Substitutions in a nanobody against a Nocardioides zeae oxidoreductase

The starting design was a 121-residue nanobody (VHH) set against a PPOX class F420-dependent oxidoreductase from Nocardioides zeae. All structures and effects described here were computed, and none was verified by measurement.

Target sequence: MAPTTPASPPVADEKYVVLTTFTKDGRPKPTPVWIVPFEGAAAVWTVRDSWKVKRVRASGRVQVQGSDVRGKRTHGPTYAGVGRLLDDETSARVAREVVRKYGLFGRLTVLGSRLRRGGAGTVGILLEVERAEG

Starting nanobody: QVQLQESGGGLVQAGGSLRLSCAASGRTDDIIAMGWFRQAPGTEREFVAAILTIVGTTYYADSVKGRFTISIDKAKNTVYLQMNSLKPEDTAVYYCAALDAGRDLSPYMYWGQGTQVTVSS

Co-folded model of the target and the binder:
Amino acid sequence: MAPTTPASPPVADEKYVVLTTFTKDGRPKPTPVWIVPFEGAAAVWTVRDSWKVKRVRASGRVQVQGSDVRGKRTHGPTYAGVGRLLDDETSARVAREVVRKYGLFGRLTVLGSRLRRGGAGTVGILLEVERAEG
Amino acid sequence: QVQLQESGGGLVQAGGSLRLSCAASGRTDDIIAMGWFRQAPGTEREFVAAILTIVGTTYYADSVKGRFTISIDKAKNTVYLQMNSLKPEDTAVYYCAALDAGRDLSPYMYWGQGTQVTVSS
């Protein structure tokens, strides 16, 4: 029997995505981020003191779609669902997945960010999302 | 928002040396690493060397280890690549790169316009 963990959504294999979080009044706020497959779902690793984290903490509503590096052009289906902030230990595991997926750039990004911000300055967001056909 | 200006390229005989410079200007506050890539005609751009801007940790492609040295002048936002024992295989356009982690951790790589290095036999 194959592994018991469900396969992550295909969007977790994208090199770049636009993660959309929402304001209290429902306005979409897209940001380009890196994404990794993580424990049957997807995850992003980002700055704890950021608006996307504040929005996820407030509502949890997220959308994600493949994109170019700056999030200006998107491709593929939109995925929608719930984002959840991860604790420090789990966030560290997400960071290790960033290093695995993005190689040298991942390693430079994780190490440089930790030196700049300290370990507590970053957080993982678990993305429990499904393809959202409009 | 970040401009990278390379200099120092040129023609040199095999076994010789060159020193490349790359000055970063503009909004450089969130640059966490700088480095060099190269591209020869008909090939993909390949990694050469990188340095973490805060602590100075360095990384090198296997093909240049022991021959190339990357360094940084933090006060000038300038990275250098000292290239010794040059081989014809090192002939390429060398591109400076800067990794911007951003305040929102949206990693982005800025690129210079490149400087030609030609190593004759």
């Amino acid at each position: 029997m194959a592994p018991t963990t469900p396969a992550s959504p295909p969007v977790a294999d994208e090199k770049y995505v636009v993660l959309t979080t929402f304001t209290k009044d429902g306005r979409p706020k897209p940001t380009p981020v890196w994404i990794v497959p993580f424990e049957g779902a997807a995850a992003v690793w980002t700055v704890r003191d950021s608006w996307k984290v504040k929005r996820v903490r407030a509502s949890g509503r997220v959308q994600v779609q493949g994109s170019d590096v700056r999030g200006k052009r998107t491709h593929g289906p939109t995925y929608a669902g719930v984002g959840r902030l991860l604790d420090d230990e789990t966030s560290a595991r997400v960071a290790r997945e960033v290093v695995r997926k993005y190689g040298l750039f991942g390693r430079l990004t994780v190490l440089g960010s930790r030196l700049r911000r300290g370990g507590a300055g970053t957080v993982g967001i678990l993305l429990e999302v499904e393809r959202a056909e409009g | 928002q970040v401009q990278l200006q390379e200099s120092g390229g040129g023609l040199v005989q095999a076994g010789g040396s060159l020193r490349l410079s790359c000055a970063a200007s503009g909004r450089t506050d969130d640059i966490i690493a700088m480095g060099w890539f190269r591209q020869a005609p008909g090939t993909e751009r390949e990694f050469v060397a990188a340095i973490l801007t805060i602590v100075g940790t360095t990384y090198y492609a296997d093909s240049v280890k022991g021959r190339f040295t990357i360094s940084i002048d933090k006060a000038k936002n300038t990275v250098y690549l000292q290239m010794n024992s040059l081989k014809p295989e090192d002939t390429a356009v060398y591109y400076c790169a800067a990794l911007d982690a951003g305040r929102d951790l949206s990693p982005y790589m800025y690129w210079g316009q490149g400087t030609q290095v030609t190593v004759s036999s």

Residues are numbered sequentially along each chain, not by an antibody scheme. The binder's CDR1, CDR2 and framework residues F37 and F47 lay along a largely hydrophobic helical stretch of the target, L104 to R117, with binder D30 forming a salt bridge to target R116. CDR3 touched the same stretch and reached across to target strand residues P32 and W45 to V47, helix residue K52, and loop residues W34, V69 and R70. Each mutant was made from and compared with the baseline, the best design up to that point.

Mutant 1. L105V/S106V/Y108Q changed CDR3, where L105 had rested on target W45, T46 and V47, S106 had hydrogen-bonded to the backbone of target P32, and Y108 had covered target V69 and R70. The model suggested that these substitutions left affinity lower than before, and they were dropped. V105 and Q108 only grazed the target, and binder D104 lost its backbone hydrogen bond to target T46. V106 traded its hydrogen bond for wider contact with target Y16 and P32 to W34, apparently too little to compensate.

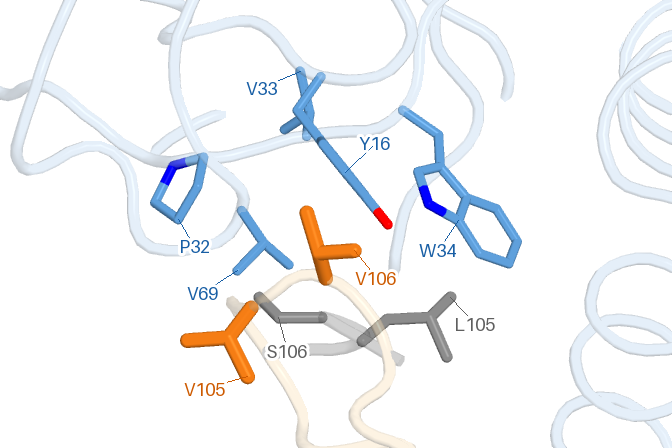
L105V and S106V near target Y16, P32, V33 and W34, with the old binder laid onto the new pose, old side chains gray, new ones orange and target residues blue. Here and below, any dashes link polar atoms that lie close in one sampled model; the text counts only contacts that most of the models share.

Mutant 2. L105F replaced only the leucine lying against target W45 to V47. After this substitution, the binder was predicted to bind more loosely, so the baseline stood. F105 made just glancing contacts, and neighboring S106 no longer sat snugly against target P32. The site seemed to need leucine's shape, with hydrophobicity alone being insufficient.

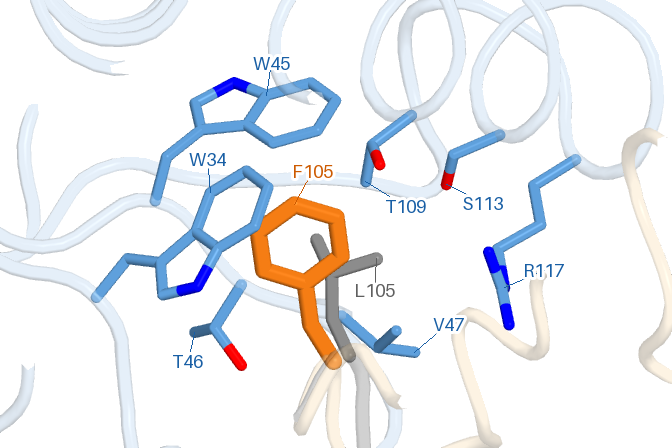
L105F with target W34, W45, T46 and V47.

Mutant 3. A33Y/R103I altered a CDR1 alanine touching target L108 and a CDR3 arginine that brushed target V47 and R117. In simulations of the complex, this variant was predicted to bind far less favorably than the baseline and was set aside. No reliable pose emerged. A tyrosine may not have fitted where a methyl group met the helix, but its effect could not be separated from that of R103I.

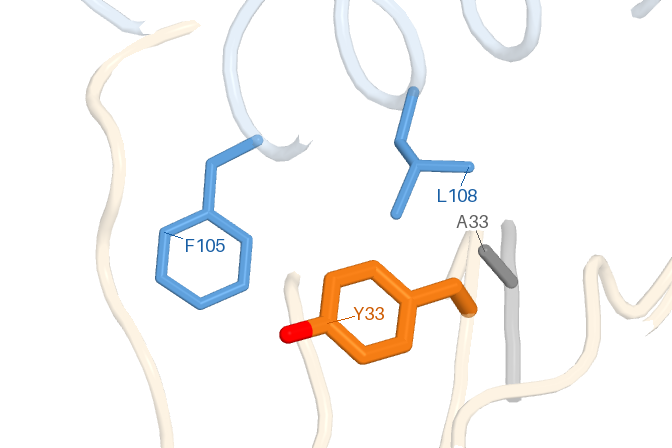
A33Y with target F105 and L108.

Mutant 4. Looked at Y108Q alone, which replaced the ring lying over target V69 and R70. Predicted call: greatly reduced binding, so it was not kept. Q108 hardly reached either residue, suggesting that a flexible polar amide could not replace the broad surface of tyrosine. The contacts did not explain why the penalty was milder in mutant 1, which also carried it.

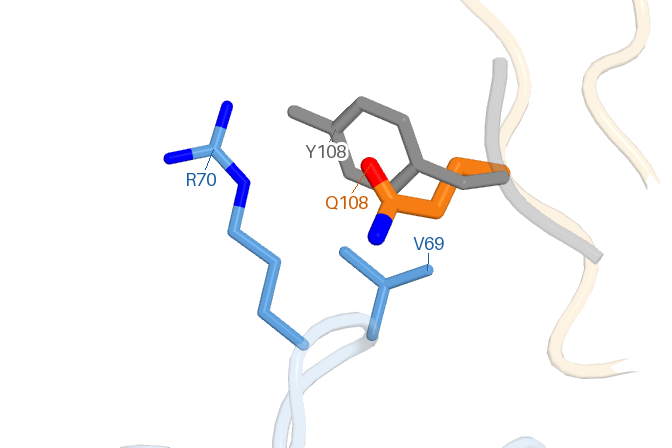
Y108Q with target V69 and R70.

Mutant 5. D30E/V55Y/M109D changed the binder's partners for target R116, L115 and F105, respectively. The model put affinity far lower than before, and the baseline was unchanged. The binder could not be placed with confidence. Burying a carboxylate against target F105 was a plausible cost, though the other substitutions may have contributed.

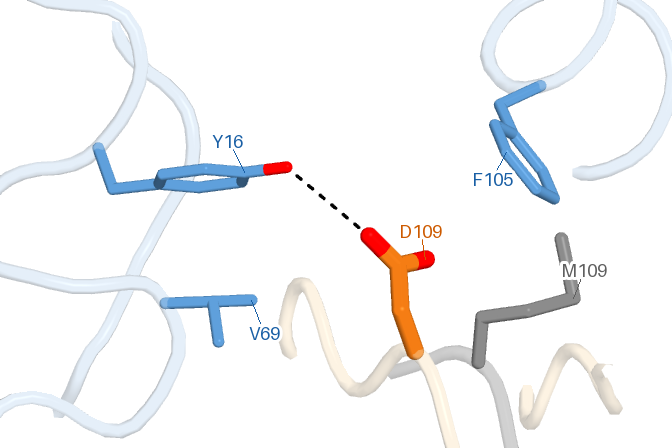
M109D with target Y16, V69 and F105.

Mutant 6. L99F/P107R replaced a CDR3 leucine touching target L108 and the proline seated on target W34 and T109. After these substitutions, the binder was expected to bind much more loosely, and neither was retained. There was no dependable pose to inspect. Both new side chains were larger, so crowding was one possible cause.

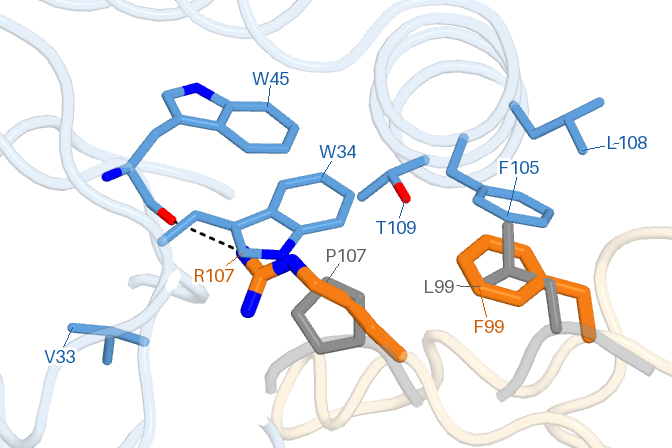
L99F and P107R with target W34, W45, F105, L108 and T109.

Mutant 7. P107Y changed only the proline beside target W34 and T109. The variant was modelled as binding far less favorably than the baseline and was discarded. Its placement on the target was uncertain. Proline restricts the backbone, and may have held CDR3 in a shape that suited this surface.

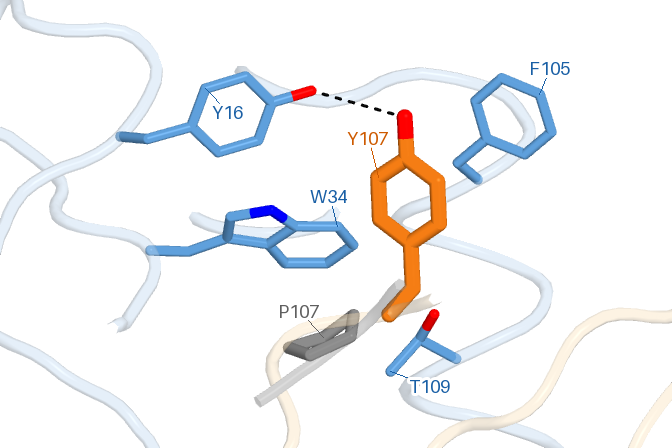
P107Y with target Y16, W34, F105 and T109.

Mutant 8. Looked at Y59F/M109I, where Y59 in CDR2 had lain against target R107 and L108, and M109 in CDR3 against target F105. Predicted call: enhanced binding, making this the new baseline. F59 added target L111, while I109 kept target F105, now also touched by binder W111. Binder R103 gained a backbone hydrogen bond to target R117, though binder L52 eased off target L108. Shedding a hydroxyl or adopting a less flexible side chain could each have suited this nonpolar face, but neither was tested alone.

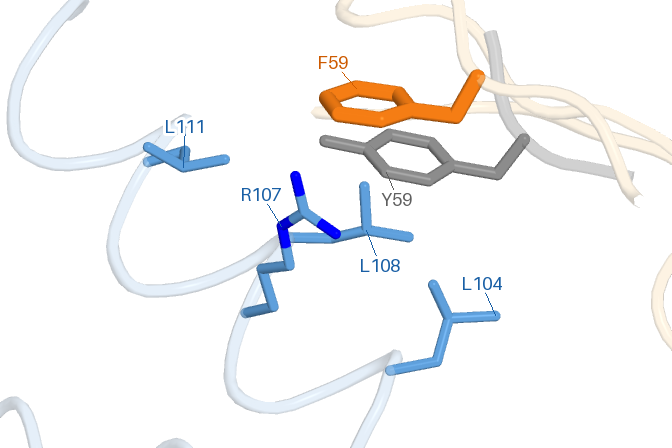
Y59F with target L104, R107, L108 and L111.

Mutant 9. In L52F/S106V/Y110D, the old leucine had skimmed target L108, L111 and L115, while the serine and tyrosine had hydrogen-bonded to the target's P32 backbone and R70, respectively. The model suggested lower affinity than before, and the set was dropped. F52 and V106 gained nonpolar contacts, but both hydrogen bonds disappeared and D110 found no stable partner. CDR1 also loosened, losing the salt bridge to target R116. These losses probably outweighed the added packing.

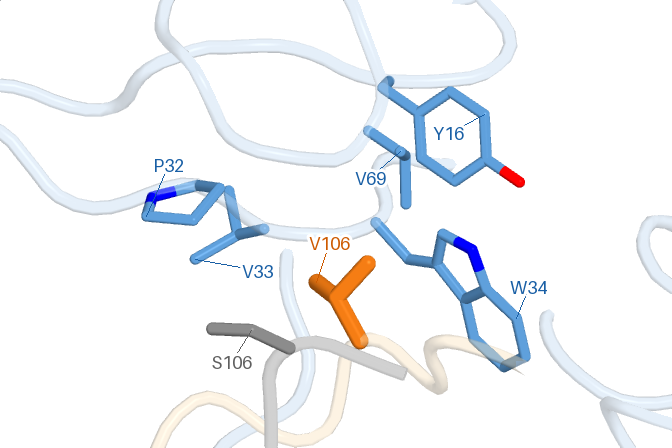
S106V with target Y16, P32, V33 and W34.

Mutant 10. I32Q/L52H/F59L changed residues facing the helical stretch: I32 had touched target T109 and G112, L52 had made only light contact, and F59 had covered target R107, L108 and L111. Afterward the binder was predicted to bind much more loosely, so the baseline stayed. H52 met target G112, but Q32 and L59 scarcely engaged, and the backbone hydrogen bonds from CDR3 to target R117 were lost. More polar or smaller side chains probably covered this hydrophobic face less well.

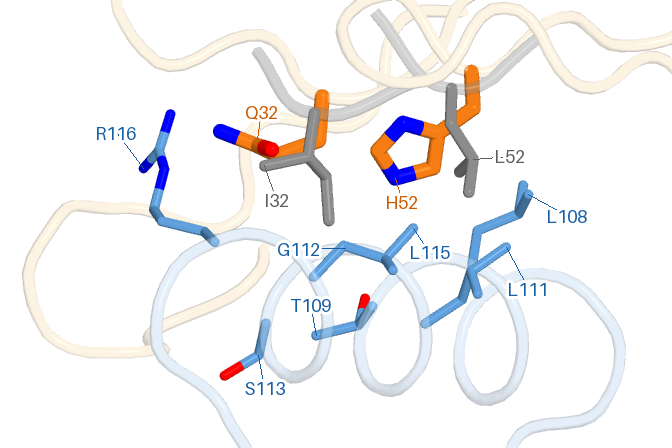
I32Q and L52H with target L108, T109, L111, G112, L115 and R116.

Mutant 11. P107Y was made again, now on the Y59F/M109I baseline, where the proline rested on target W34. In simulations, it was predicted to bind far less favorably than that baseline and was not kept. Y107 touched target W34 and T109 and hydrogen-bonded to the backbone of target W45, while binder R103 and W111 lost their holds on target R117 and F105. These mixed changes did not explain so large a drop, which again hinted at a role for proline in shaping the loop.

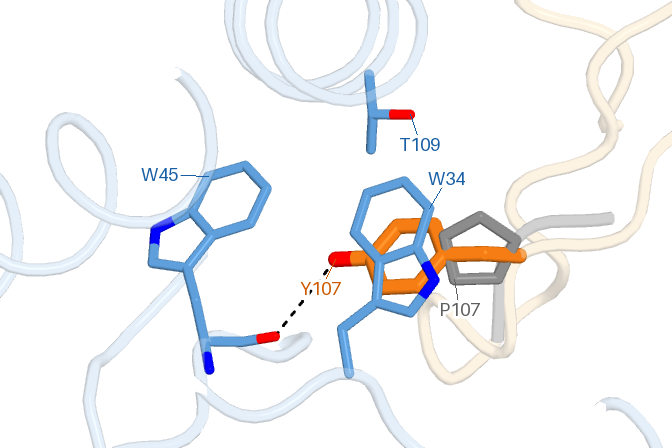
P107Y with target W34, W45 and T109.

Mutant 12. Looked at I32W/G102N/Y108I, where I32 had touched target T109 and G112, the G102 backbone had hydrogen-bonded to target R117, and Y108 had covered target V69 and R70. Predicted call: reduced binding, leaving the baseline in place. W32 lay over target G112, S113 and R116, and I108 kept the tyrosine's partners, but N102 made no lasting contact. Binder D30 lost its salt bridge, and binder D104 its backbone bond to target K52. Extra bulk at positions 32 and 102 may have displaced the loops.

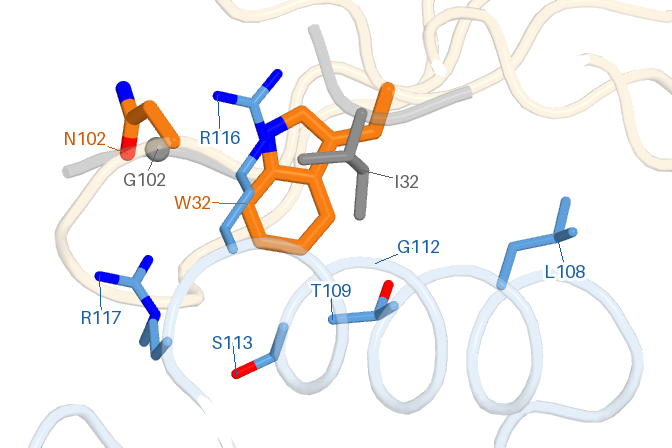
I32W and G102N with target T109, G112, S113, R116 and R117.

Mutant 13. I32V/I54L/D104E changed the isoleucine on target T109 and G112, the isoleucine on target R116, and the aspartate paired with target K52. The model suggested that these left affinity higher than before, and all were carried into the baseline. V32 touched target G112 and R116, and L54 settled on target L115. E104 kept its bonds to target K52, reached target S50 and made a backbone hydrogen bond to target T46, while binder L99 gained target F105. Small changes in shape seemed to improve the fit, though no single substitution could be credited.

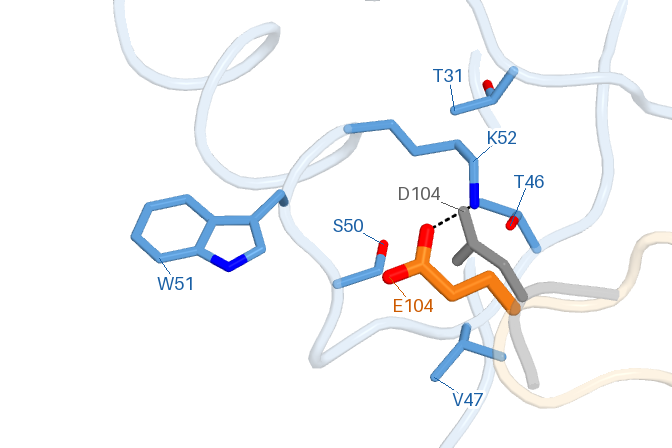
D104E with target T46, V47, S50, W51 and K52.

Mutant 14. V55T/F59M/Y108T replaced the valine on target L115, the phenylalanine on target R107 and L108, and the tyrosine on target V69 and R70. After these substitutions, the binder was expected to bind more loosely, and they were dropped. T55 kept its contact, but M59 lost target R107 and T108 lost target R70. Aromatic rings can lie flat along arginine side chains, and removing that surface may have been the cost.

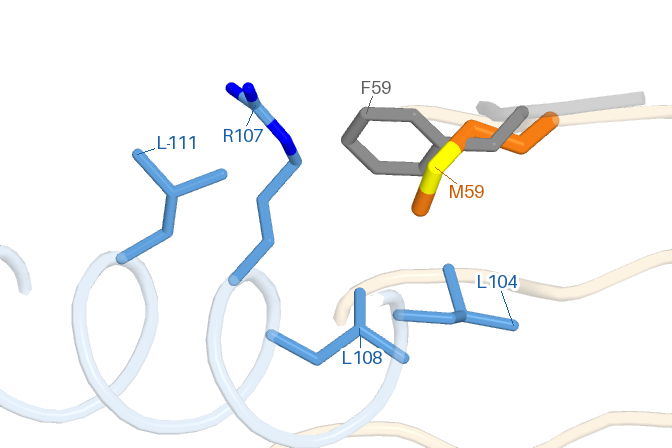
F59M with target L104, R107, L108 and L111.

Mutant 15. A101I replaced a CDR3 alanine that had only brushed target T109. In simulations, the variant was predicted to bind more favorably than the baseline and took its place. I101 fitted against target T109 and S113, with no contacts lost elsewhere. The larger nonpolar side chain probably filled space that alanine had left open beside the helix.

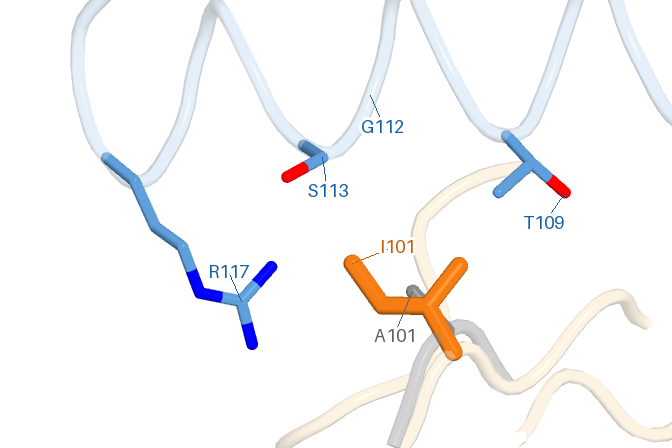
A101I with target T109, G112, S113 and R117.

Mutant 16. Looked at D30W/I101D/L105Q, where D30 had paired with target R116, I101 had touched target T109 and S113, and L105 had rested on target W45 to V47. Predicted call: greatly reduced binding, so none was kept. W30 lay against target R116 without the salt bridge, Q105 shifted to target P32, and the backbone bonds to target R117 vanished. New salt bridges joined D101 to target R117 and binder R103 to target D49, but presumably could not repay the lost interactions and the cost of stripping water from charged groups.

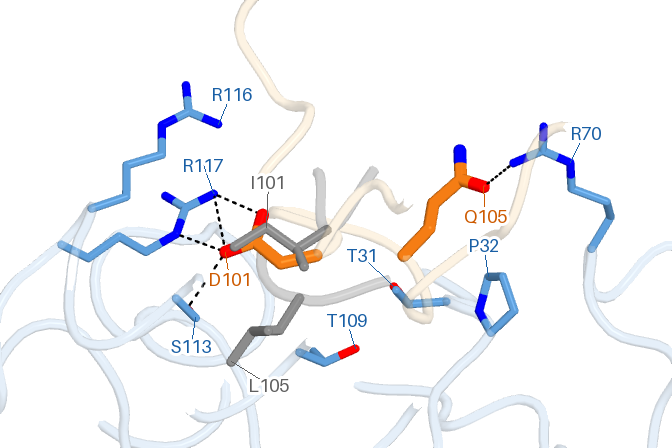
L105Q and I101D near target P32, T109, S113 and R117, with the old binder laid onto the new pose.

Mutant 17. E104S replaced the glutamate that had touched target S50 and formed a salt bridge with target K52. The model suggested that affinity stayed about where it was, and the baseline kept E104. S104 preserved the backbone hydrogen bonds to target T46 and K52 and exchanged the salt bridge for a hydrogen bond. A negative charge therefore seemed dispensable here.

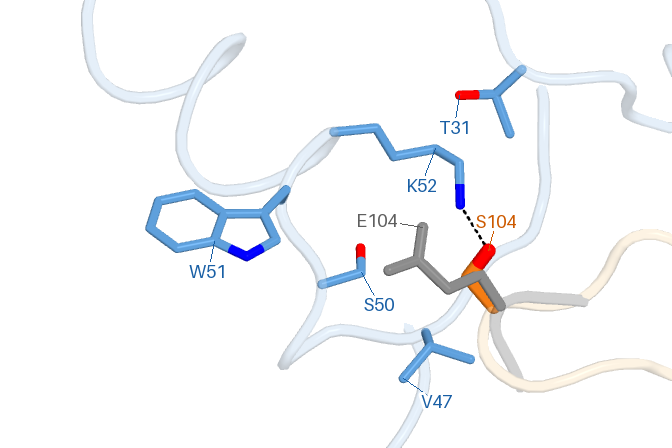
E104S with target V47, S50, W51 and K52.

The best design overall was mutant 15, carrying I32V/I54L/Y59F/A101I/D104E/M109I. It was predicted to bind far better than the starting nanobody, and its interface was modelled with confidence.

Final nanobody: QVQLQESGGGLVQAGGSLRLSCAASGRTDDIVAMGWFRQAPGTEREFVAAILTLVGTTFYADSVKGRFTISIDKAKNTVYLQMNSLKPEDTAVYYCAALDIGRELSPYIYWGQGTQVTVSS

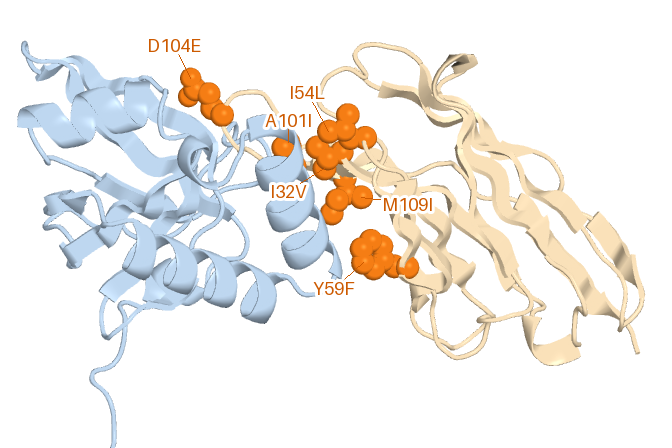
The whole final complex, with the target pale blue, the binder pale orange and side chains that differ from the start as orange spheres.

Along the target's helical stretch, the predictions favored close-fitting nonpolar side chains on the binder: aliphatic residues at 32, 54, 99 and 109, phenylalanine at 59 and, most directly shown, isoleucine at 101. Across the target's strands and loops, single substitutions supported keeping binder L105, P107 and Y108. The favored designs also retained polar links from binder D30 to target R116, S106 to the target's P32 backbone, Y110 to target R70, and the CDR3 backbone to target R117. Binder position 104 accepted either an acid or serine facing target K52.

The predictions argued most clearly against an aromatic ring at binder position 105, a bulky replacement for P107 and glutamine at 108. With less certainty, because the substitutions came in groups, they also disfavored bulk at 33 and 102, acids at 101, 109 and 110, and polar side chains against the target's hydrophobic helical face.